Target, a bacterial CSD domain-containing protein: MAETQKQIPALRGTVLWFNHRRGYGFLKRADGEADLFVHYSGIDARGYRQLQPDQRVEFTVVAGEKGPMATNVRVVED

Starting antibody Fv: VH: QVQLQESGPGLVKPSETLSLTCAVSGYPFSKVIFKGWIRQPPGKGLEWIGSIFRSGITDYNPSLKSRVTISVDTSKNQFSLKLSSVTAADTAVYYCAGSVSYDNPLGNWGQGTLVTVSS VL: QSVLTQPPSVSAAPGQKVTISCSGSSSNIDRKYVSWYQQLPGTAPKKLIYDNDERPSGIPDRFSGSKSGTSATLGITGLQTGDEADYYCGTEIEFLTYVFGGGTKLEIK

Folding the sequences together gives this model.
């Protein structure tokens, strides 16, 4: 079924750094805005919630308690 | 390498605001990722005051949060601490700290400056 | 009160080894990442260990860190008189948020 359409504009970027022991990292945004914080709970990866430097990702920005952060982060091909 | 140096008045009267500046040199200020303040009362241990990430995300020690503000002045290569309504309990050596690396926050410390709260 | 508990002091002779413990009061160390700092008399703290067991560049391998459950340990071997200092554990309990232990004085006798 094509019932799931894109309802949220996906932003693009690359992983700058991710520390698996701490469970967070940072994304460089393709739109030129400031580097974006990502917590592992915001990664859309079943059973594996880690990112590697230079991976290309899609994400959305949400307001976190301490400032803006990424959510629905997923690694994208090409 | 990145160098951090605290400055500000060494004596502050009770009920007033303690104000300190950390000057950053020896490395581009825009590349300093983490910035923070820690204090140490004479003869006692270290107490984290607060931190700010390059994007502006901040956090503070809950016991001080109502009285503390950390700010950044990129035009002067400085970041600052303000602690309001001080008492004698705020007498301490104040350290600024920071890092240019994501994996080692608070990796570089200033030499510290003593602030005494006294009438 | 400190969330992290350290013994107030330990002592050992030159050449020996010593361990310094850091215990969480409510299992806060479990699933957290521990750093260790050395503070020589009259100086600023210097980070010795981060992420439980990693050494920053320039820190000799006679300093080591480990963690098990709610307890973390700094190990120092080949003790030198210049190691006489206060040692603090600290944790990043979440992004940008830090807490320190009460400190341990190491005496070299």

The site combined aromatic residues on the target's strands (Trp17, Tyr24, Phe26 and Phe37) with charged residues in its loops (Arg21, Arg22, Asp35 and Lys66). Antibody residues are marked VH or VL and numbered sequentially along each chain; unmarked residues belong to the target.

In the starting design, CDR-H2 lay against Phe26, Phe37 and Lys66, while CDR-H3 covered Trp17. The light chain met Arg21 and Arg22, and its CDR-L3 reached across the aromatic face to Lys66. All structures and changes in binding described here were computed, and none was checked by experiment.

## Trial 1: VH Tyr102→Thr

VH Tyr102, in CDR-H3, rested on Trp17 and Phe26 and hydrogen-bonded to Asp35. Its mutation to threonine was computed to be neutral, so the starting design remained the current lead.

Threonine kept the Trp17 contact and bonded to Asn19 through its backbone. Elsewhere, CDR-H2 gained contact with Phe26 and VH Asp103 bonded to Asn19, but VH Arg54 lost its salt bridge to Asp35. Gains and losses may have cancelled.

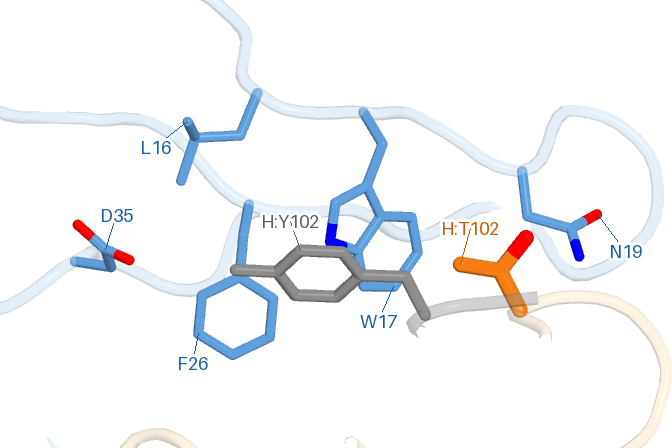
VH Tyr102→Thr, with the old side chain in gray, the new one in orange, and target Leu16, Trp17, Asn19, Phe26 and Asp35 in blue. Here and below, any dashes link polar atoms that lie close in one sampled model; the description keeps to bonds found in a majority of the models.

## Trial 2: VH Ile57→Met

In CDR-H2, VH Ile57 sat against Phe37, Lys66 and Gly67. Methionine here was computed to be strongly favorable and was carried forward.

It touched the same residues, and VH Phe34 now reached Phe26. A longer, unbranched side chain may have followed this surface more closely than isoleucine could, although the contacts alone did not explain so large a gain.

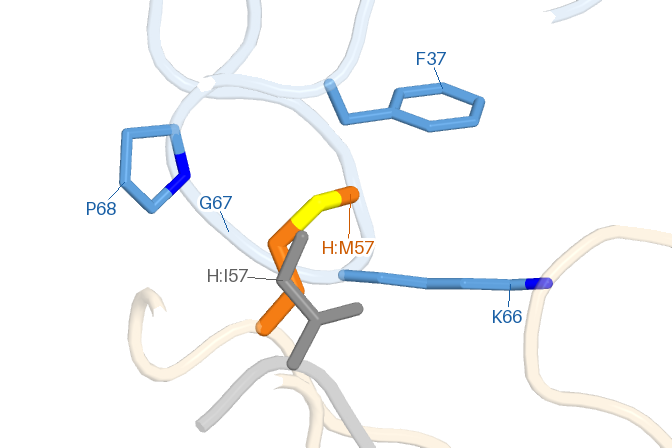
VH Ile57→Met beside target Phe37, Lys66, Gly67 and Pro68.

## Trial 3: VH Phe53→Tyr

This mutation added a hydroxyl to VH Phe53, a CDR-H2 residue that contacted Phe26 and Asp35 in the current lead. It was computed to be favorable and was kept alongside VH Met57.

Tyrosine stayed on Phe26 and also met Trp17, through both packing and a hydrogen bond. VH Met57 gained Phe26, and VL Asp51 paired with Arg21. Meanwhile, VH Phe34 and VH Tyr102 left Phe26, and the bridge from VH Arg54 to Asp35 opened. Spanning Trp17 and Phe26 with a polar-tipped ring probably outweighed those losses.

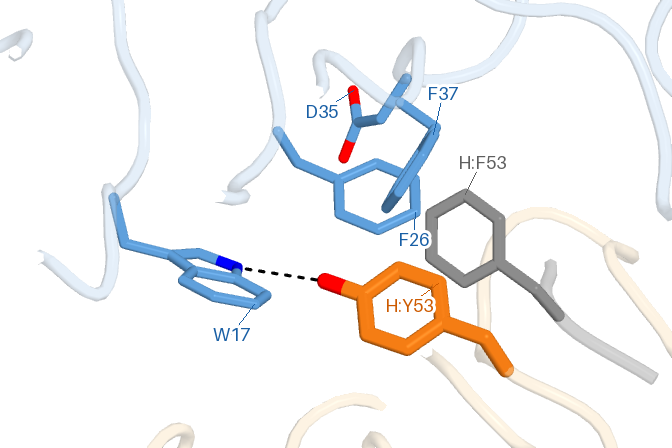
VH Phe53→Tyr among target Trp17, Phe26, Asp35 and Phe37.

## Trial 4: VH Tyr102→Asn

By now VH Tyr102 touched only Trp17. Replacing it with asparagine was computed to be favorable, and the current lead became VH Phe53→Tyr/Ile57→Met/Tyr102→Asn.

Asparagine preserved the Trp17 contact and added a hydrogen bond to Asn19, suggesting that a compact amide suited this spot better than a large ring. Threonine had also reached Asn19, but through its backbone and in a design where the tyrosine had more contacts to lose.

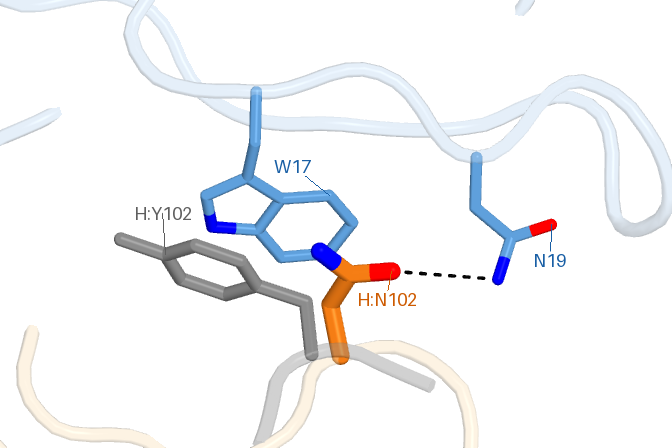
VH Tyr102→Asn with target Trp17 and Asn19.

## Trial 5: VH Ser55→Thr

VH Ser55, in CDR-H2, lay against Phe26 and Asp35. Threonine made no appreciable computed difference and was not adopted. It kept both partners, so its extra methyl group appeared to be tolerated without adding anything useful.

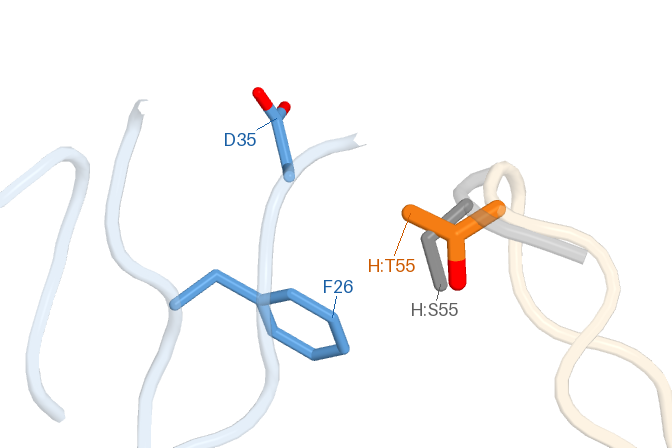
VH Ser55→Thr next to target Phe26 and Asp35.

## Trial 6: VL Lys32→Tyr

VL Lys32, in CDR-L1, had no persistent contact with the target. The change to tyrosine was computed to be unfavorable and was dropped. Tyrosine found no lasting partner either, so direct contacts did not explain the result. An indirect effect on neighboring VL Tyr33, which held Arg21 and Arg22, was one possibility.

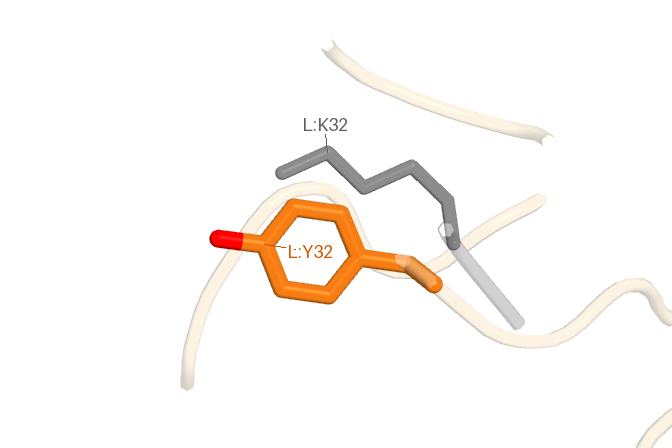
VL Lys32→Tyr, with no target residue near enough to be drawn.

## Trial 7: VH Asp103→Gln

VH Asp103, in CDR-H3, made a backbone hydrogen bond to Arg22. With glutamine, computed binding was about the same, and the current lead stood. The new residue only grazed Asn19 and Arg22, which suggested that neither the original bond nor the negative charge contributed much.

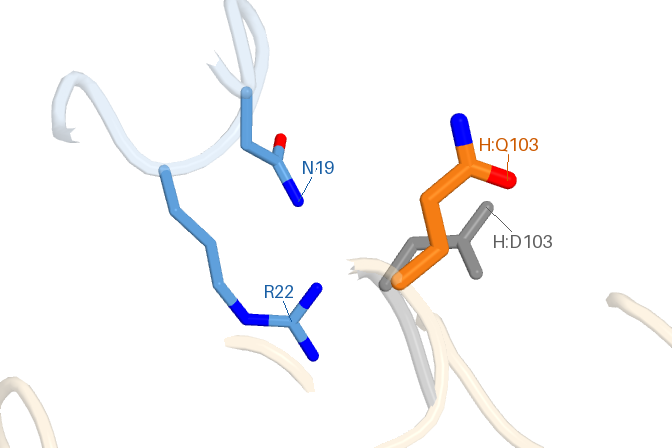
VH Asp103→Gln near target Asn19 and Arg22.

## Trial 8: VL Asn52→Asp

In CDR-L2, VL Asn52 made only glancing contact with Arg21. Aspartate was computed to be neutral and was not retained, even though it formed a salt bridge with Arg21. That arginine already had acidic partners in VL Asp51, VL Asp53 and VL Glu54, so another may have done little more than repay the cost of shedding water.

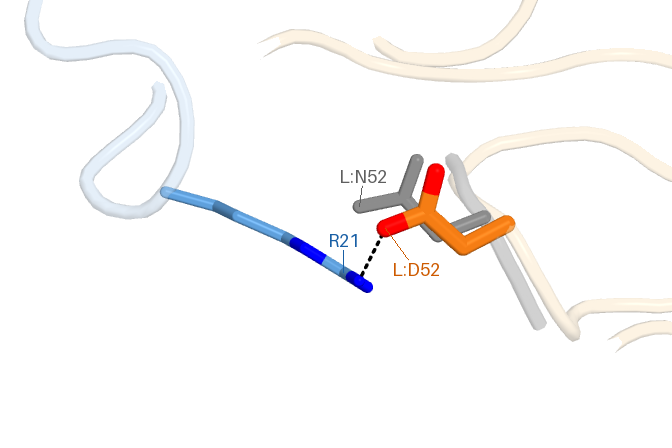
VL Asn52→Asp beside target Arg21.

## Trial 9: VH Tyr53→Val

VH Tyr53 packed against Trp17 and Phe26 and hydrogen-bonded to Trp17. Substituting the small, branched valine was computed to be unfavorable, and tyrosine stayed.

Valine lost Trp17 and scarcely reached Phe26. VH Ile33 came into contact with Trp17 and VH Arg54 regained Asp35, but these adjustments apparently could not replace the tyrosine.

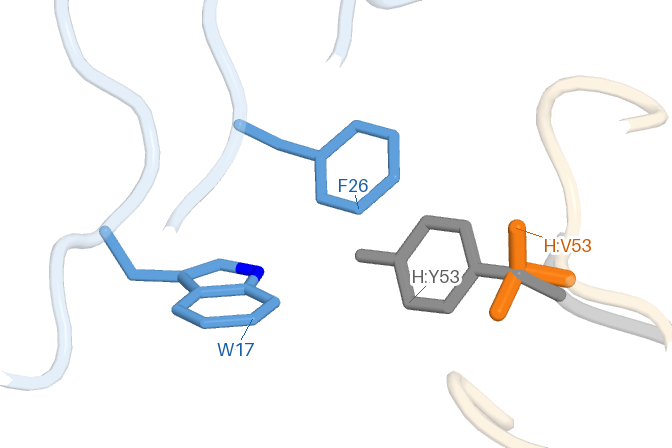
VH Tyr53→Val with target Trp17 and Phe26.

## Trial 10: VL Asp53→Asn

VL Asp53, in CDR-L2, formed a salt bridge with Arg21. Exchanging it for its uncharged amide left predicted binding essentially unchanged, and the current lead was kept. Asparagine merely brushed Arg21. The bridge seemed dispensable, perhaps because neighboring acids still served that arginine.

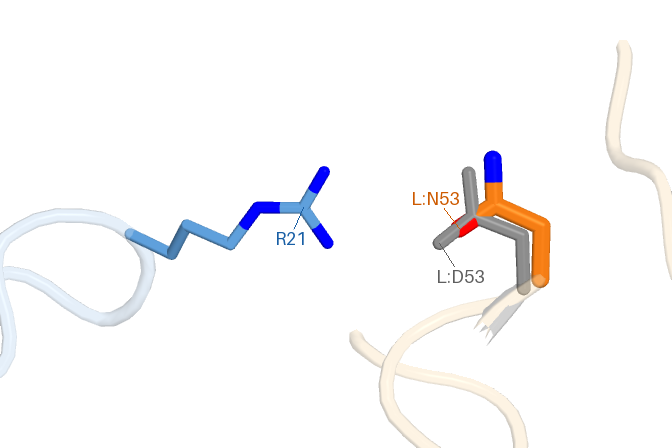
VL Asp53→Asn near target Arg21.

## Trial 11: VH Tyr53→Leu

Leucine took the place of VH Tyr53, the ring that spanned Trp17 and Phe26. The mutation was computed to be strongly unfavorable and was discarded.

Leucine held Phe26 but not Trp17. VH Ser55 also lost Asp35 and VH Met57 lost Phe26, while VH Ile33, VH Phe34 and VH Arg54 picked up contacts. Hydrophobic bulk alone seemed insufficient, and the disturbed packing along CDR-H2 may have added to the cost.

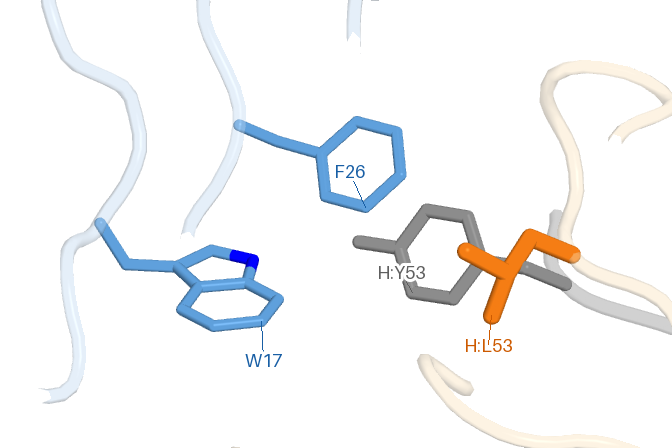
VH Tyr53→Leu beside target Trp17 and Phe26.

## Trial 12: VL Phe95→Tyr

VL Phe95, in CDR-L3, nestled among Tyr24, Phe26 and Phe37, with its backbone hydrogen-bonded to Lys66. Adding a hydroxyl was computed to be highly unfavorable, so phenylalanine remained.

Tyrosine lost Phe26 while keeping the other partners, and VH Pro105 gained contact with Arg22. The aromatic cluster probably had little room for a larger ring tip, and burying a hydroxyl without a partner is usually costly.

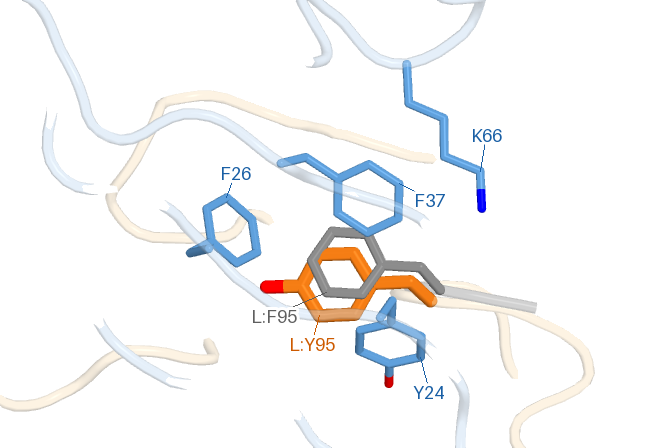
VL Phe95→Tyr among target Tyr24, Phe26, Phe37 and Lys66.

## Trial 13: VH Ser55→Ala

This mutation removed the hydroxyl from VH Ser55, which touched Phe26 and Asp35. It was computed to be unfavorable and was not carried forward.

Alanine made no stable target contact, and the backbone hydrogen bond between VH Thr58 and Lys66 disappeared. Since threonine had been tolerated, a hydroxyl here may have helped seat CDR-H2.

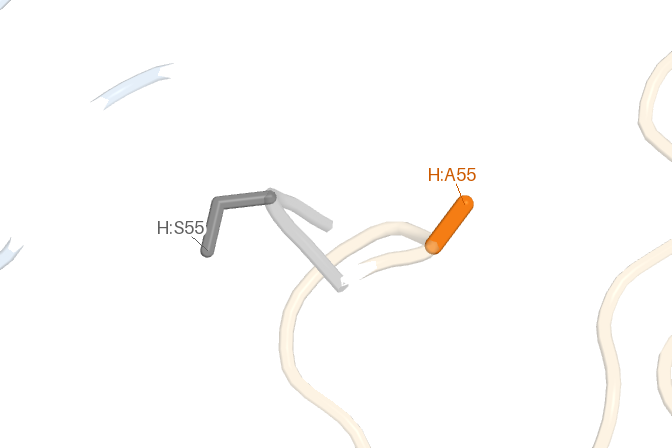
VH Ser55→Ala, with the old binder laid onto the new pose and no target residue close enough to be drawn.

## Trial 14: VH Tyr53→Thr

VH Tyr53, with its hold on Trp17 and Phe26, was changed to threonine. The computed effect was unfavorable, leaving the current lead in place.

Threonine contacted only Phe26, and VH Ser55 came away from both Phe26 and Asp35. A hydroxyl on so short a side chain presumably could not reach Trp17.

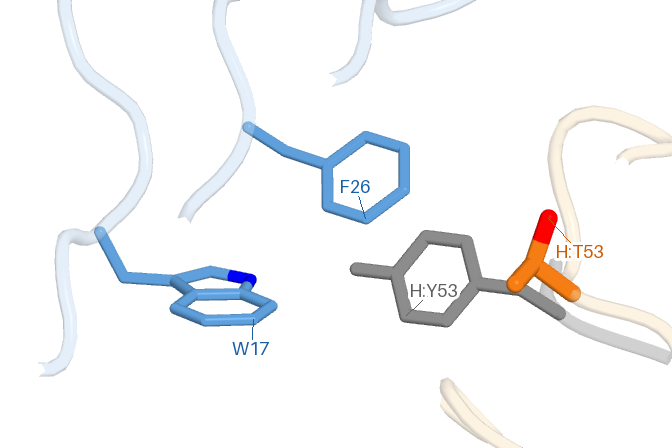
VH Tyr53→Thr near target Trp17 and Phe26.

## Trial 15: VL Asp53→Tyr

Here VL Asp53, a salt-bridge partner of Arg21, became a bulky aromatic residue. The mutation was computed to be neutral and was set aside. Tyrosine had no sustained contact with the target. Together with the asparagine result, this suggested a permissive position at the rim of the interface.

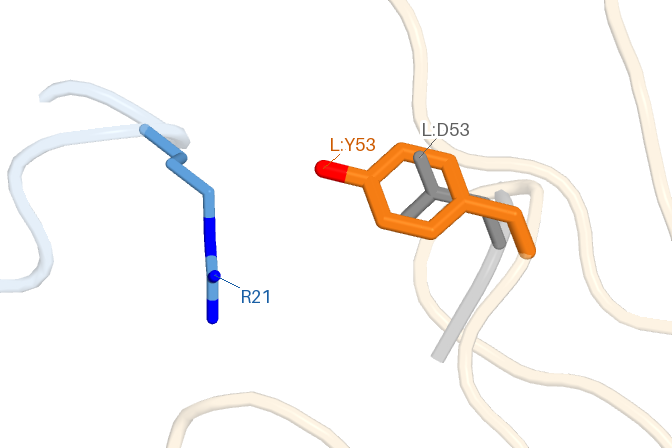
VL Asp53→Tyr with target Arg21.

## Trial 16: VL Phe95→Trp

Tryptophan replaced VL Phe95 against Tyr24, Phe26 and Phe37. The larger ring was computed to be strongly unfavorable and was rejected.

It retained those partners and the backbone bond to Lys66, but VH Thr58 lost its own backbone bond to that lysine. The extra bulk may have shifted the Lys66 loop. As with tyrosine, the result pointed to a space closely fitted to phenylalanine.

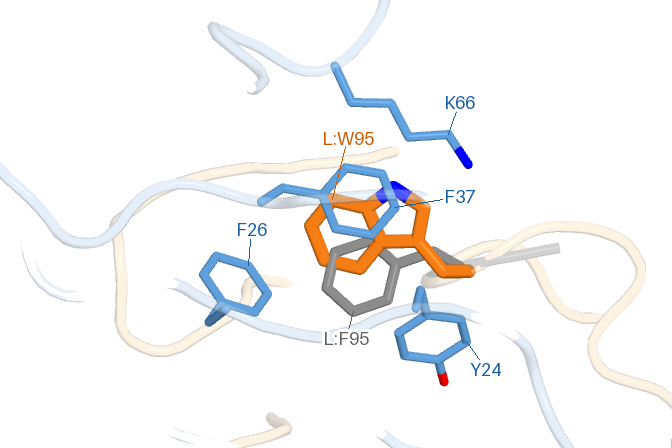
VL Phe95→Trp with target Tyr24, Phe26, Phe37 and Lys66.

## Trial 17: VH Tyr53→Asp

Aspartate put a negative charge where VH Tyr53 had met Trp17 and Phe26. This was computed to be highly unfavorable, and the current lead was unchanged.

Aspartate touched only Phe26. As with leucine, VH Ser55 lost Asp35 and VH Met57 lost Phe26, while VH Arg54 regained its bridge. Placing a carboxylate on an aromatic surface near Asp35 probably compounded the loss of the Trp17 contact.

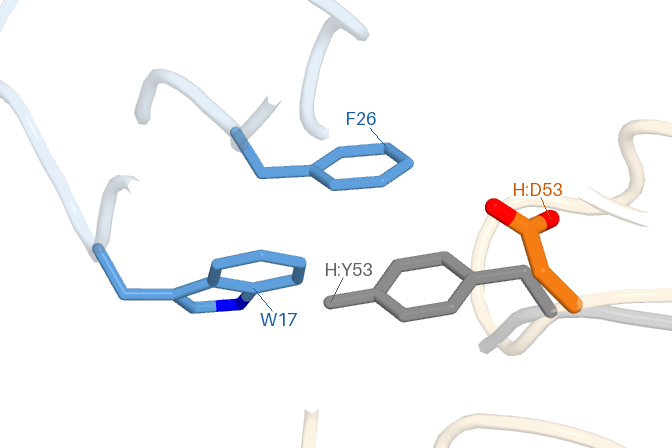
VH Tyr53→Asp beside target Trp17 and Phe26.

## Trial 18: VH Tyr53→Ser

Serine kept a hydroxyl but removed the ring that VH Tyr53 laid against Trp17 and Phe26. The exchange was computed to be unfavorable and was not kept.

Serine hardly contacted Phe26, and VH Ile33 moved onto Trp17. The other shifts matched those with aspartate and also occurred with leucine, so they did not explain why serine cost less. Every replacement of VH Tyr53 had, however, given up its direct grip on Trp17, the likeliest shared cause.

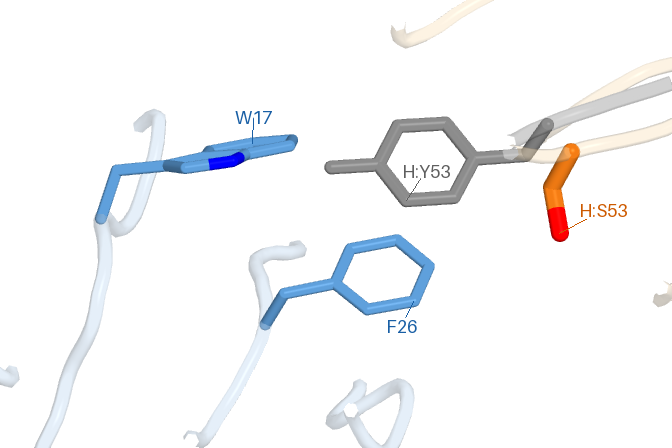
VH Tyr53→Ser with target Trp17 and Phe26.

## The best design and what the predictions favor

The best design carried VH Phe53→Tyr/Ile57→Met/Tyr102→Asn with an unchanged VL. Together these mutations were computed to be strongly favorable relative to the start, and the interface was predicted with confidence.

Final sequence: VH: QVQLQESGPGLVKPSETLSLTCAVSGYPFSKVIFKGWIRQPPGKGLEWIGSIYRSGMTDYNPSLKSRVTISVDTSKNQFSLKLSSVTAADTAVYYCAGSVSNDNPLGNWGQGTLVTVSS VL: QSVLTQPPSVSAAPGQKVTISCSGSSSNIDRKYVSWYQQLPGTAPKKLIYDNDERPSGIPDRFSGSKSGTSATLGITGLQTGDEADYYCGTEIEFLTYVFGGGTKLEIK

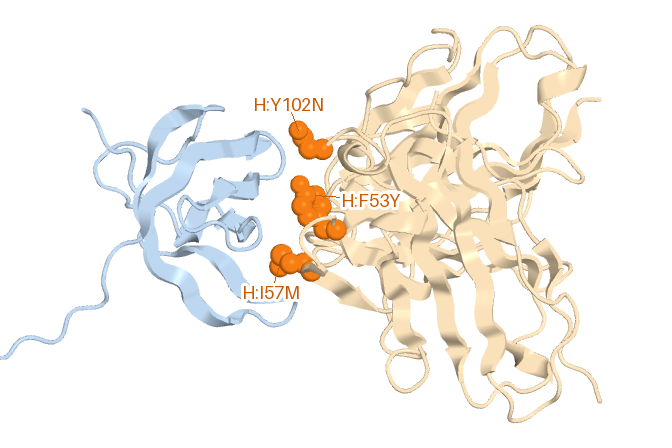
The final complex, with the target in pale blue, the binder in pale orange and the side chains that differ from the start as orange spheres.

The predictions favored closely fitted coverage of the target's aromatic face. That meant tyrosine at VH 53 to span Trp17 and Phe26, flexible methionine at VH 57 across Phe26, Phe37, Lys66 and Gly67, and phenylalanine at VL 95 among Tyr24, Phe26 and Phe37. Beside them, small polar residues were preferred: serine or threonine at VH 55, and asparagine at VH 102 to meet Trp17 and Asn19.

Polar partners surrounded this core in the model. VH Asp59, VL Glu94, VL Thr97 and the backbone of VH Thr58 held Lys66, while VL Tyr33, VL Asp51 and VL Glu92 engaged the loop bearing Arg21 and Arg22. None of these was mutated, so their individual value remained untested. Changing the charge at VL 52, VL 53 or VH 103 made little computed difference.

The predictions argued against enlarging VL Phe95, removing the hydroxyl at VH 55, putting tyrosine at VL 32, or replacing VH Tyr53 with a small, aliphatic or acidic side chain, especially leucine or aspartate.